# Shaping a nanobody against a MoaD/ThiS family protein

The target is a MoaD/ThiS family protein from Desulfarculaceae.

Target sequence: MRVELSQAFEKAAGVPCLDISLPGPVSLRELLELLARERAFFAKYLSYQDDALLGAHLSVFCAGRLLKLDDAVDDGDTVKLFLPVTGG

Starting nanobody, numbered sequentially along the chain: QVQLQESGGGLVQAGGSLRLSCAASERTDSIILMGWFRQAPGREREFLAQIFWRSGSTYYAESVKDRTTISRDNAKNTVYLEMNNLNADDTGIYFCAAIDRAGPNPGGDYDYWGQGTQVTVSS

The predicted pose of the binder on its target:
């Protein structure tokens, strides 16, 4: 699967995107563990245990839909990471 | 660094069951997931099952999902594989593997592999 990073994350992570191989579907919660392995910068997002806490710091989209922690993604998917918009 | 040791292999009768264990060494707080693979002679290594360490979420290869169970015991740092209704095509070396948060292999590849345990299915 492909993870595309917004400009805010691109600078911090040092890359514009990451490719991760998945043998099957994973939750967003599990994807964040894999991202933290690829780039230590993402480790801080592992402490956000519910959707409200995560959403205050990170927005993750797949096919135009905002993902919740328990939503699944698969190897053919592209997800996009943004900082949350504070006000609009 | 994680060290993995498989056990439970050996000779099994066709129609019988396989019950394997994989013990991880001391540093399991950084494990993301563990998986089971197998390799028959002259064939490529085949994914069987994986389990996420924290969530307990499982995923199975389609070819074996109807007769296979992966589980873990976090207190014992151990992952298990059960497979029922064995046949000759299940003969091979079975490997346990782990993805570690600090592991060296980018792109979702497993970082650590056990030595493997031989399973032989006889008629």
């Amino acid at each position: 699967m492909r993870v595309e990073l917004s400009q805010a994350f691109e600078k911090a992570a040092g890359v514009p995107c990451l490719d991760i191989s998945l043998p099957g579907p994973v939750s967003l919660r599990e994807l964040l563990e894999l991202l933290a392995r690829e780039r230590a910068f993402f480790a801080k997002y592992l402490s956000y245990q519910d959707d409200a806490l995560l959403g205050a710091h990170l927005s993750v989209f797949c096919a135009g839909r905002l993902l919740k922690l328990d939503d699944a993604v698969d190897d053919g998917d592209t997800v996009k990471l943004f900082l949350p918009v504070t006000g609009g | 660094q994680v060290q993995l040791q498989e056990s439970g292999g050996g000779l099994v009768q066709a129609g019988g069951s396989l019950r394997l264990s994989c013990a991880a060494s001391e540093r399991t707080d950084s494990i993301i997931l563990m998986g089971w693979f197998r390799q028959a002679p002259g064939r490529e290594r085949e994914f069987l099952a994986q389990i996420f360490w924290r969530s307990g979420s499982t995923y199975y290869a389609e070819s074996v999902k109807d007769r296979t169970t992966i589980s873990r015991d976090n207190a014992k740092n151990t992952v298990y594989l059960e497979m029922n209704n064995l046949n000759a095509d299940d003969t091979g070396i079975y490997f346990c593997a782990a993805i570690d948060r600090a592991g060296p292999n980018p792109g979702g590849d497993y970082d650590y592999w056990g030595q493997g345990t031989q399973v032989t299915v006889s008629s």

Every structure and binding outcome here is predicted by computation, not measured.

## CDR1, CDR2 and CDR3 along the target helix

Q: What do the nanobody replacements I32L, G107A and D109E do together?

A: The modelled interface deteriorates, so the starting design remains the template, the best design so far. There, I32 rests against target E33, L34 and R37, while the backbones of G107 and D109 between them hydrogen-bond to target S21, R37 and E38. The variant cannot be placed reliably, suggesting that even conservative changes can upset this fit.

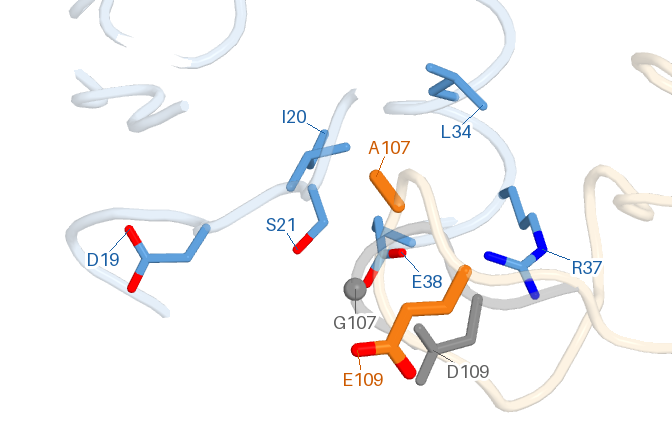
G107A and D109E overlaid on the template pose near target S21, R37 and E38, with old side chains gray, new ones orange and target residues blue. Only one of the repeated predictions is pictured each time, with dashes for its possible hydrogen bonds; the text counts only contacts that most of the models share.

Q: What happens when F52G removes an aromatic ring from CDR2?

A: The modelled interface improves, and F52G enters the template. F52 lies against target V26 and E30, whereas glycine only grazes E30. Binder L33 now reaches target P23 and V26, and I32 reaches target E30, although some other contacts go, including the hydrogen bond from S57. The ring may have kept CDR1 from settling against the target.

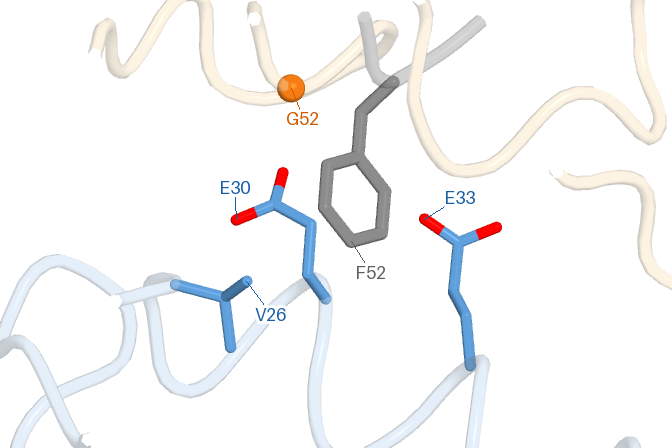
F52G beside target V26, E30 and E33.

Q: How does the template respond to I32Y, Q50W and D111V?

A: Its modelled interface deteriorates sharply, and the step is discarded. Large rings replace the packed I32 and also Q50, which hydrogen-bonds to the backbone of target P25. Valine cannot reproduce the salt bridge from D111 to target R37. No dependable pose emerges, and crowding cannot be separated from lost charge.

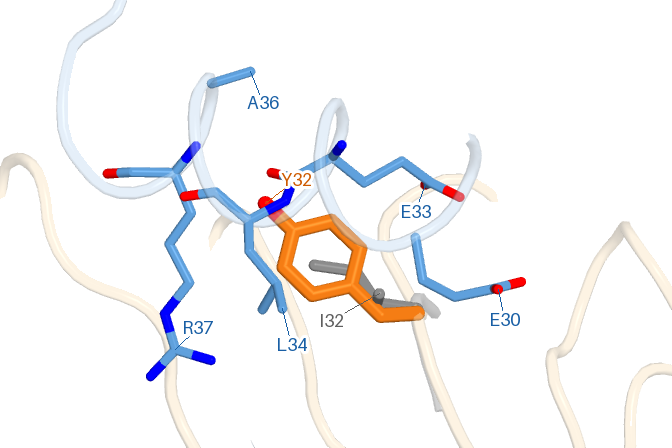
I32Y overlaid on the template pose near target E30, E33, L34 and R37.

Q: What about Y59H, D100W and R101E?

A: The modelled interface improves greatly, and all three are carried forward. Where Y59 meets only target P25, histidine hydrogen-bonds to that residue's backbone and lies along P25, V26 and S27. W100 keeps the backbone hydrogen bond to target R37, while E101 has less contact with R37 than arginine had. The smaller, polar ring at 59 plausibly suits the target loop, but its contribution is not isolated.

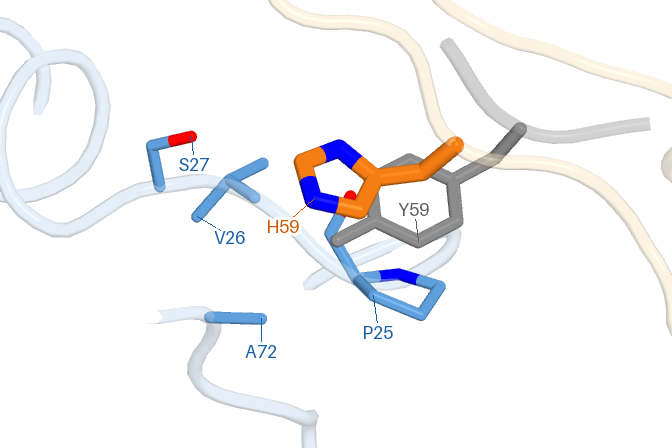
Y59H beside target P25, V26 and S27.

Q: What does I32K do on its own?

A: The modelled interface deteriorates severely, so I32 stays. Isoleucine sits against target E33, L34 and R37, and with lysine no convincing pose is found. Although target E33 offers an opposite charge, this patch seems to favor a compact, branched hydrocarbon, and target R37 may repel the lysine.

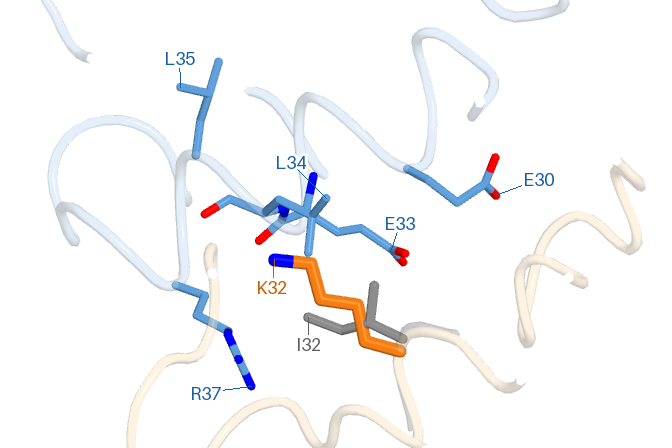
I32K overlaid on the template pose near target E33, L34 and R37.

## The target loop from S21 to S27 and its surroundings

Q: Where do Q50L, S55R and P106E lead?

A: The modelled interface is essentially unchanged, and the template stands. Leucine trades Q50's hydrogen bonds to the target backbone for packing against target P23, G24 and V26. R55 exchanges serine's hydrogen bond to target E30 for one to target Q49, but sits beside the like charge of target R29. E106, replacing a marginal contact, similarly approaches target E38. Gains and penalties may cancel.

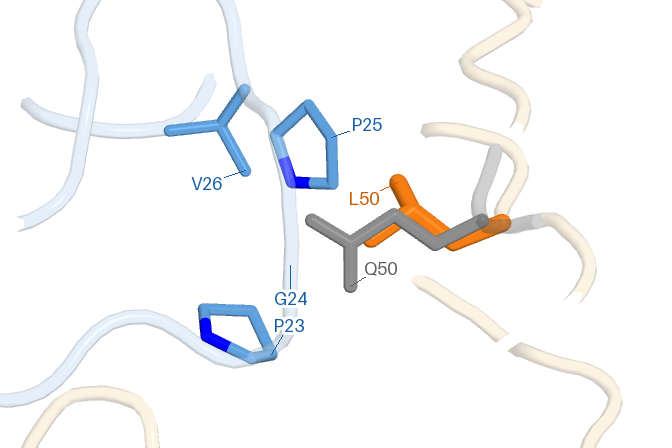
Q50L beside target P23, G24, P25 and V26.

Q: What follows from H59Y, W100D and G103Y?

A: A large deterioration of the modelled interface follows, and none is kept. The step reverses two earlier replacements, removing the histidine that lies along target P25 to S27, and adds bulk where G103 just brushes target R37. With the variant's placement uncertain, contacts cannot show which matters most.

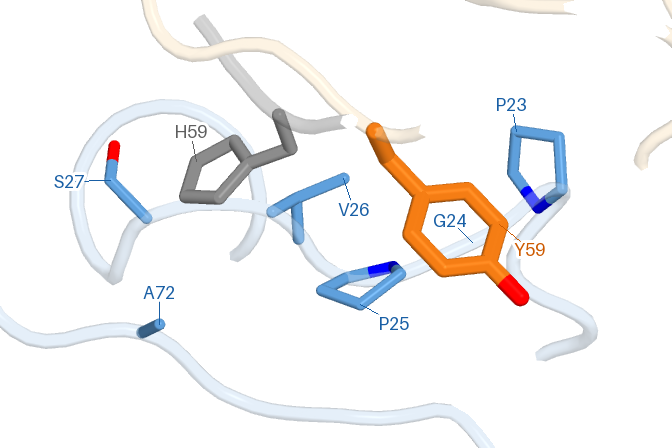
H59Y beside the target stretch from P23 to S27.

Q: How do Q50H, S55Y and D109H fare?

A: The modelled interface improves, and this variant becomes the template. H50 keeps the hydrogen bond to the backbone of target P25, loses the one to G24 and adds packing against P23. Y55 gives up serine's bond to target E30 and leans on target R29, while binder S57 and H59 now bond to E30. H109 retains its backbone bond to target R37 and adds contact with target S21. Rings that add surface while preserving much of the polar network may explain the shared gain.

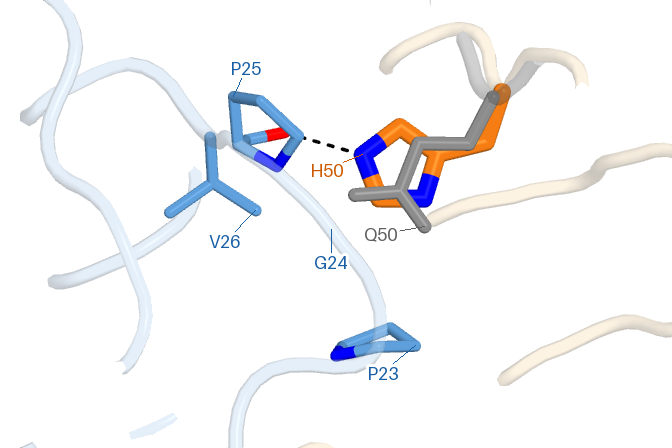
Q50H beside target P23, G24, P25 and V26.

## The charged surface from R29 to E38

Q: What is the effect of R54G, Y55V and Y110F?

A: The modelled interface deteriorates markedly, leaving the template in place. V55 still meets target R29, F110 still meets target P23, and glycine removes only a glancing contact. Elsewhere, binder I32, L33 and F47 lose contact with target R37, E30 and G24, respectively. The nanobody may shift, but the contacts at the replaced positions do not explain so large a loss.

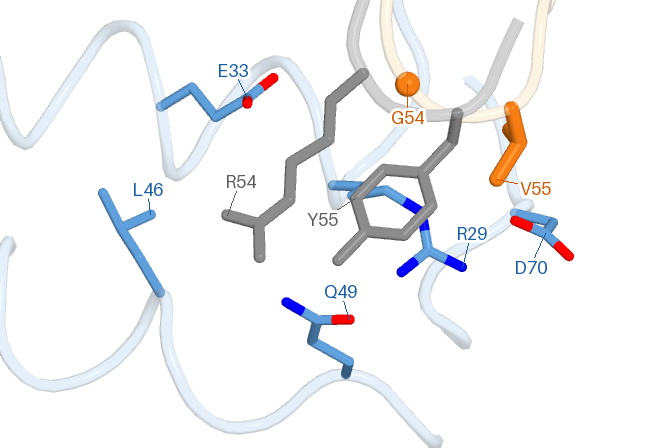
Y55V and R54G near target R29, E33, L46 and Q49.

Q: And if CDR3 receives N105Y, G107Q and D111W?

A: The modelled interface deteriorates greatly, and the step is dropped. The backbone hydrogen bonds from N105 and G107 to target R37 disappear, as does G107's bond to target E38. W111 lies against target P23 in place of the salt bridge to R37. Binder G108 and H109 also lose backbone bonds, suggesting that this loop's contacts depend on one another.

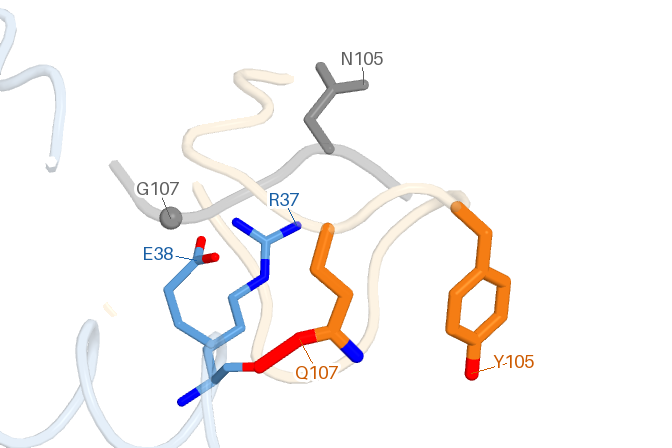
G107Q and N105Y near target R37 and E38, with the template overlaid on the variant's pose.

Q: What do G52D, Y55F and S57P do in CDR2?

A: They make the modelled interface deteriorate steeply and are not adopted. Unlike glycine, D52 brings a negative charge close to target E30 and E33. Proline lacks the serine hydroxyl, and the hydrogen bond from position 57 to target E30 goes. F55 preserves contact with target R29, so repulsion and lost hydrogen bonding seem the likelier causes.

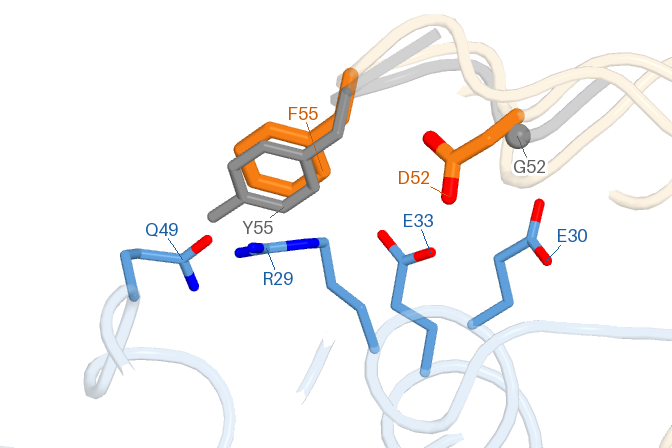
Y55F and G52D near target R29, E30, E33 and Q49.

Q: How does the design respond to Y55E, G108Y and D111Y?

A: Its modelled interface deteriorates heavily, and the template is retained. In the template, Y55 rests on target R29, G108 pairs backbone to backbone with target S21, and D111 forms a salt bridge with target R37. Glutamate could in principle pair with target R29, but the variant has no trustworthy pose to support that idea.

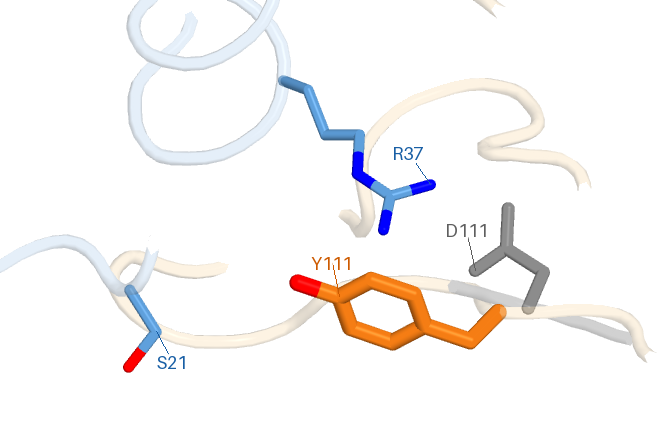
D111Y overlaid on the template pose near target S21 and R37.

## Binder contacts around target E30

Q: What comes of Y55D, H59Y and G107D?

A: The modelled interface deteriorates sharply, and nothing is carried forward. H59 hydrogen-bonds to target S27 and E30, and the G107 backbone to target R37 and E38. Aspartate at 107 might strain the loop or repel target E38, while D55 removes the ring against target R29. Without a reliable pose, these remain guesses.

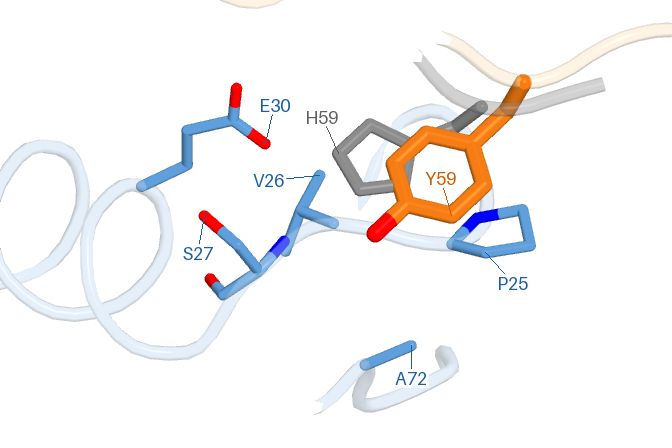
H59Y beside target P25, V26, S27 and E30.

Q: What if Y55D and H59Y come with I32L instead?

A: Again the modelled interface deteriorates severely, and the template holds. No credible placement appears even with G107 intact. Leucine branches differently from isoleucine and may fit target E33, L34 and R37 less well, but the two CDR2 replacements could equally be responsible.

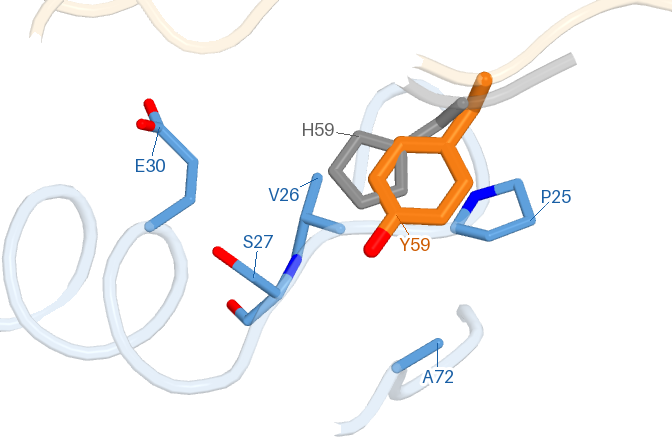
H59Y with target P25, S27, E30 and A72.

Q: And with Y55S, H59Y and W100D?

A: The modelled interface deteriorates, though less drastically, and these too are set aside. S55 swaps packing on target R29 for a hydrogen bond to target E30. Y59 keeps histidine's loop contacts but lacks its bond to E30, and D100 preserves the backbone bond to target R37. Binder F47 also leaves target G24 and P25, so several small losses may add up.

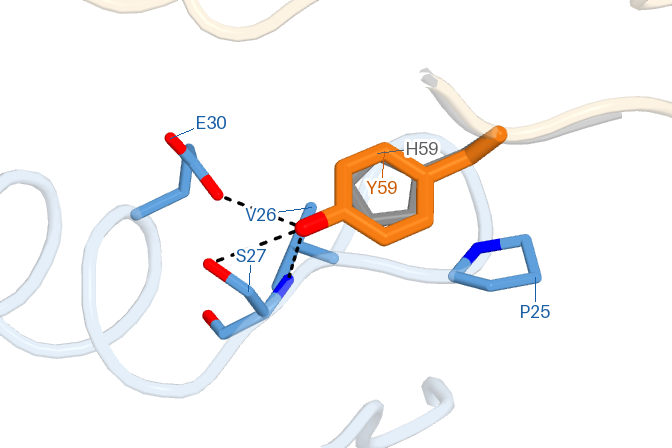
H59Y near the target stretch from P25 to S27 and target E30.

Q: What does the single replacement L33R do?

A: The modelled interface deteriorates greatly, so L33 remains. Arginine turns leucine's packing against target E30 into a salt bridge. However, binder S57 loses its bond to E30, I32 leaves target L34, and H50 leaves target P23. The new charge pair apparently fails to repay the disturbance around it, even with binder F37 and F47 now touching P23.

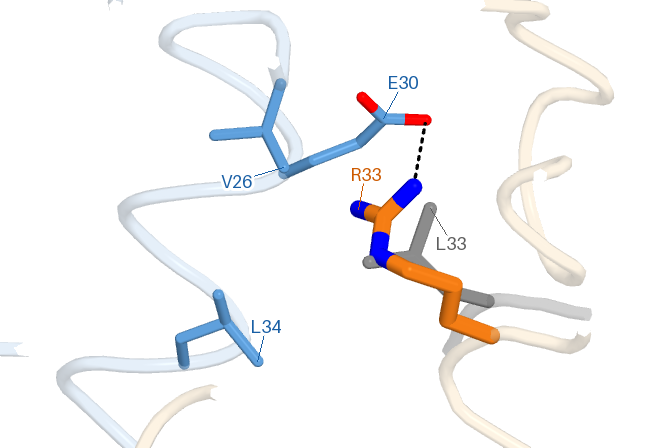
L33R beside target V26, E30 and L34.

## The CDR3 backbone beside target S21

Q: What results from Y55R, G108F and D111L?

A: The modelled interface deteriorates strongly, and the step is rejected. Arginine brings positive charge to where Y55 meets target R29, phenylalanine adds bulk where G108 bonds to target S21, and leucine removes the charge that pairs with target R37. The pose is unresolved. R55 appeared earlier in a neutral step, which tentatively points toward the CDR3 replacements.

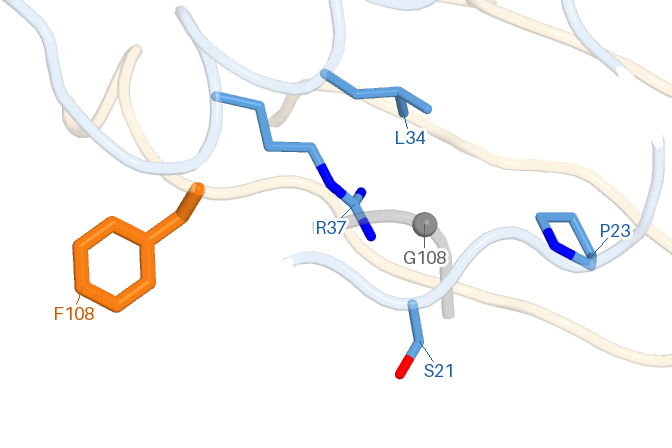
G108F overlaid on the template pose near target S21, P23, L34 and R37.

Q: How do G52F, S57D and G108V play out?

A: The modelled interface deteriorates by a wide margin, and the template is kept. The step restores the ring whose removal helped earlier, puts an acid where S57 bonds to target E30, and adds a branched side chain where G108 pairs with target S21. Each could contribute, but no clear pose distinguishes them.

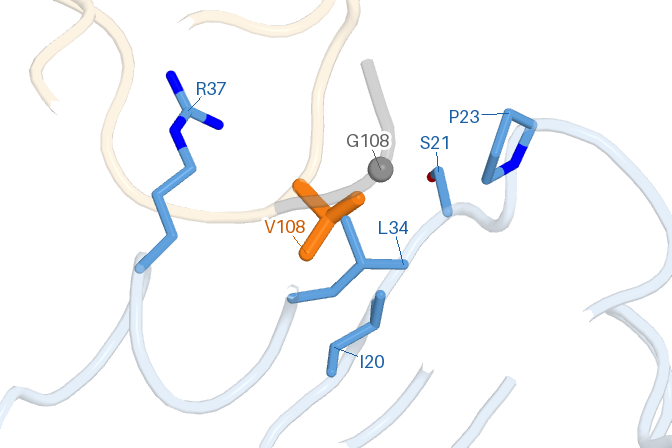
G108V near target I20, S21, P23 and R37.

## The whole interface

The best design carries Q50H, F52G, S55Y, Y59H, D100W, R101E and D109H. Its modelled interface is confidently predicted and greatly improved over the start.

Final sequence: QVQLQESGGGLVQAGGSLRLSCAASERTDSIILMGWFRQAPGREREFLAHIGWRYGSTHYAESVKDRTTISRDNAKNTVYLEMNNLNADDTGIYFCAAIWEAGPNPGGHYDYWGQGTQVTVSS

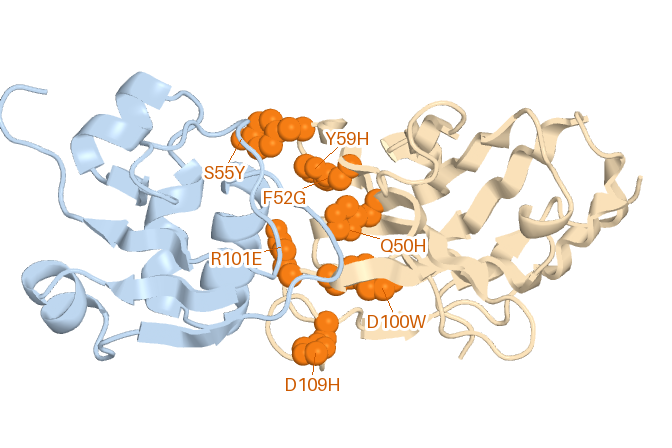
The final complex, with the target pale blue, the nanobody pale orange and side chains that differ from the start as orange spheres.

The predictions favor a binder whose CDR3 backbone hydrogen-bonds to target S21, R37 and E38, with glycines at 107 and 108 and an acid at 111 to pair with R37. Every step that alters one of those three positions fares worse, though always alongside other replacements.

In CDR1 and CDR2, single replacements give the clearest evidence: aliphatic I32 and L33 are favored over lysine and arginine against the target helix, and glycine over phenylalanine at 52. Combined steps support histidines at 50 and 59 along the target loop from P23 to S27, tyrosine at 55 against target R29, and a small hydrogen-bond donor at 57 for target E30.

The predictions disfavor bulk at the two CDR3 glycines, acids facing target E30, and long basic side chains at 32 or 33, even when a new salt bridge forms.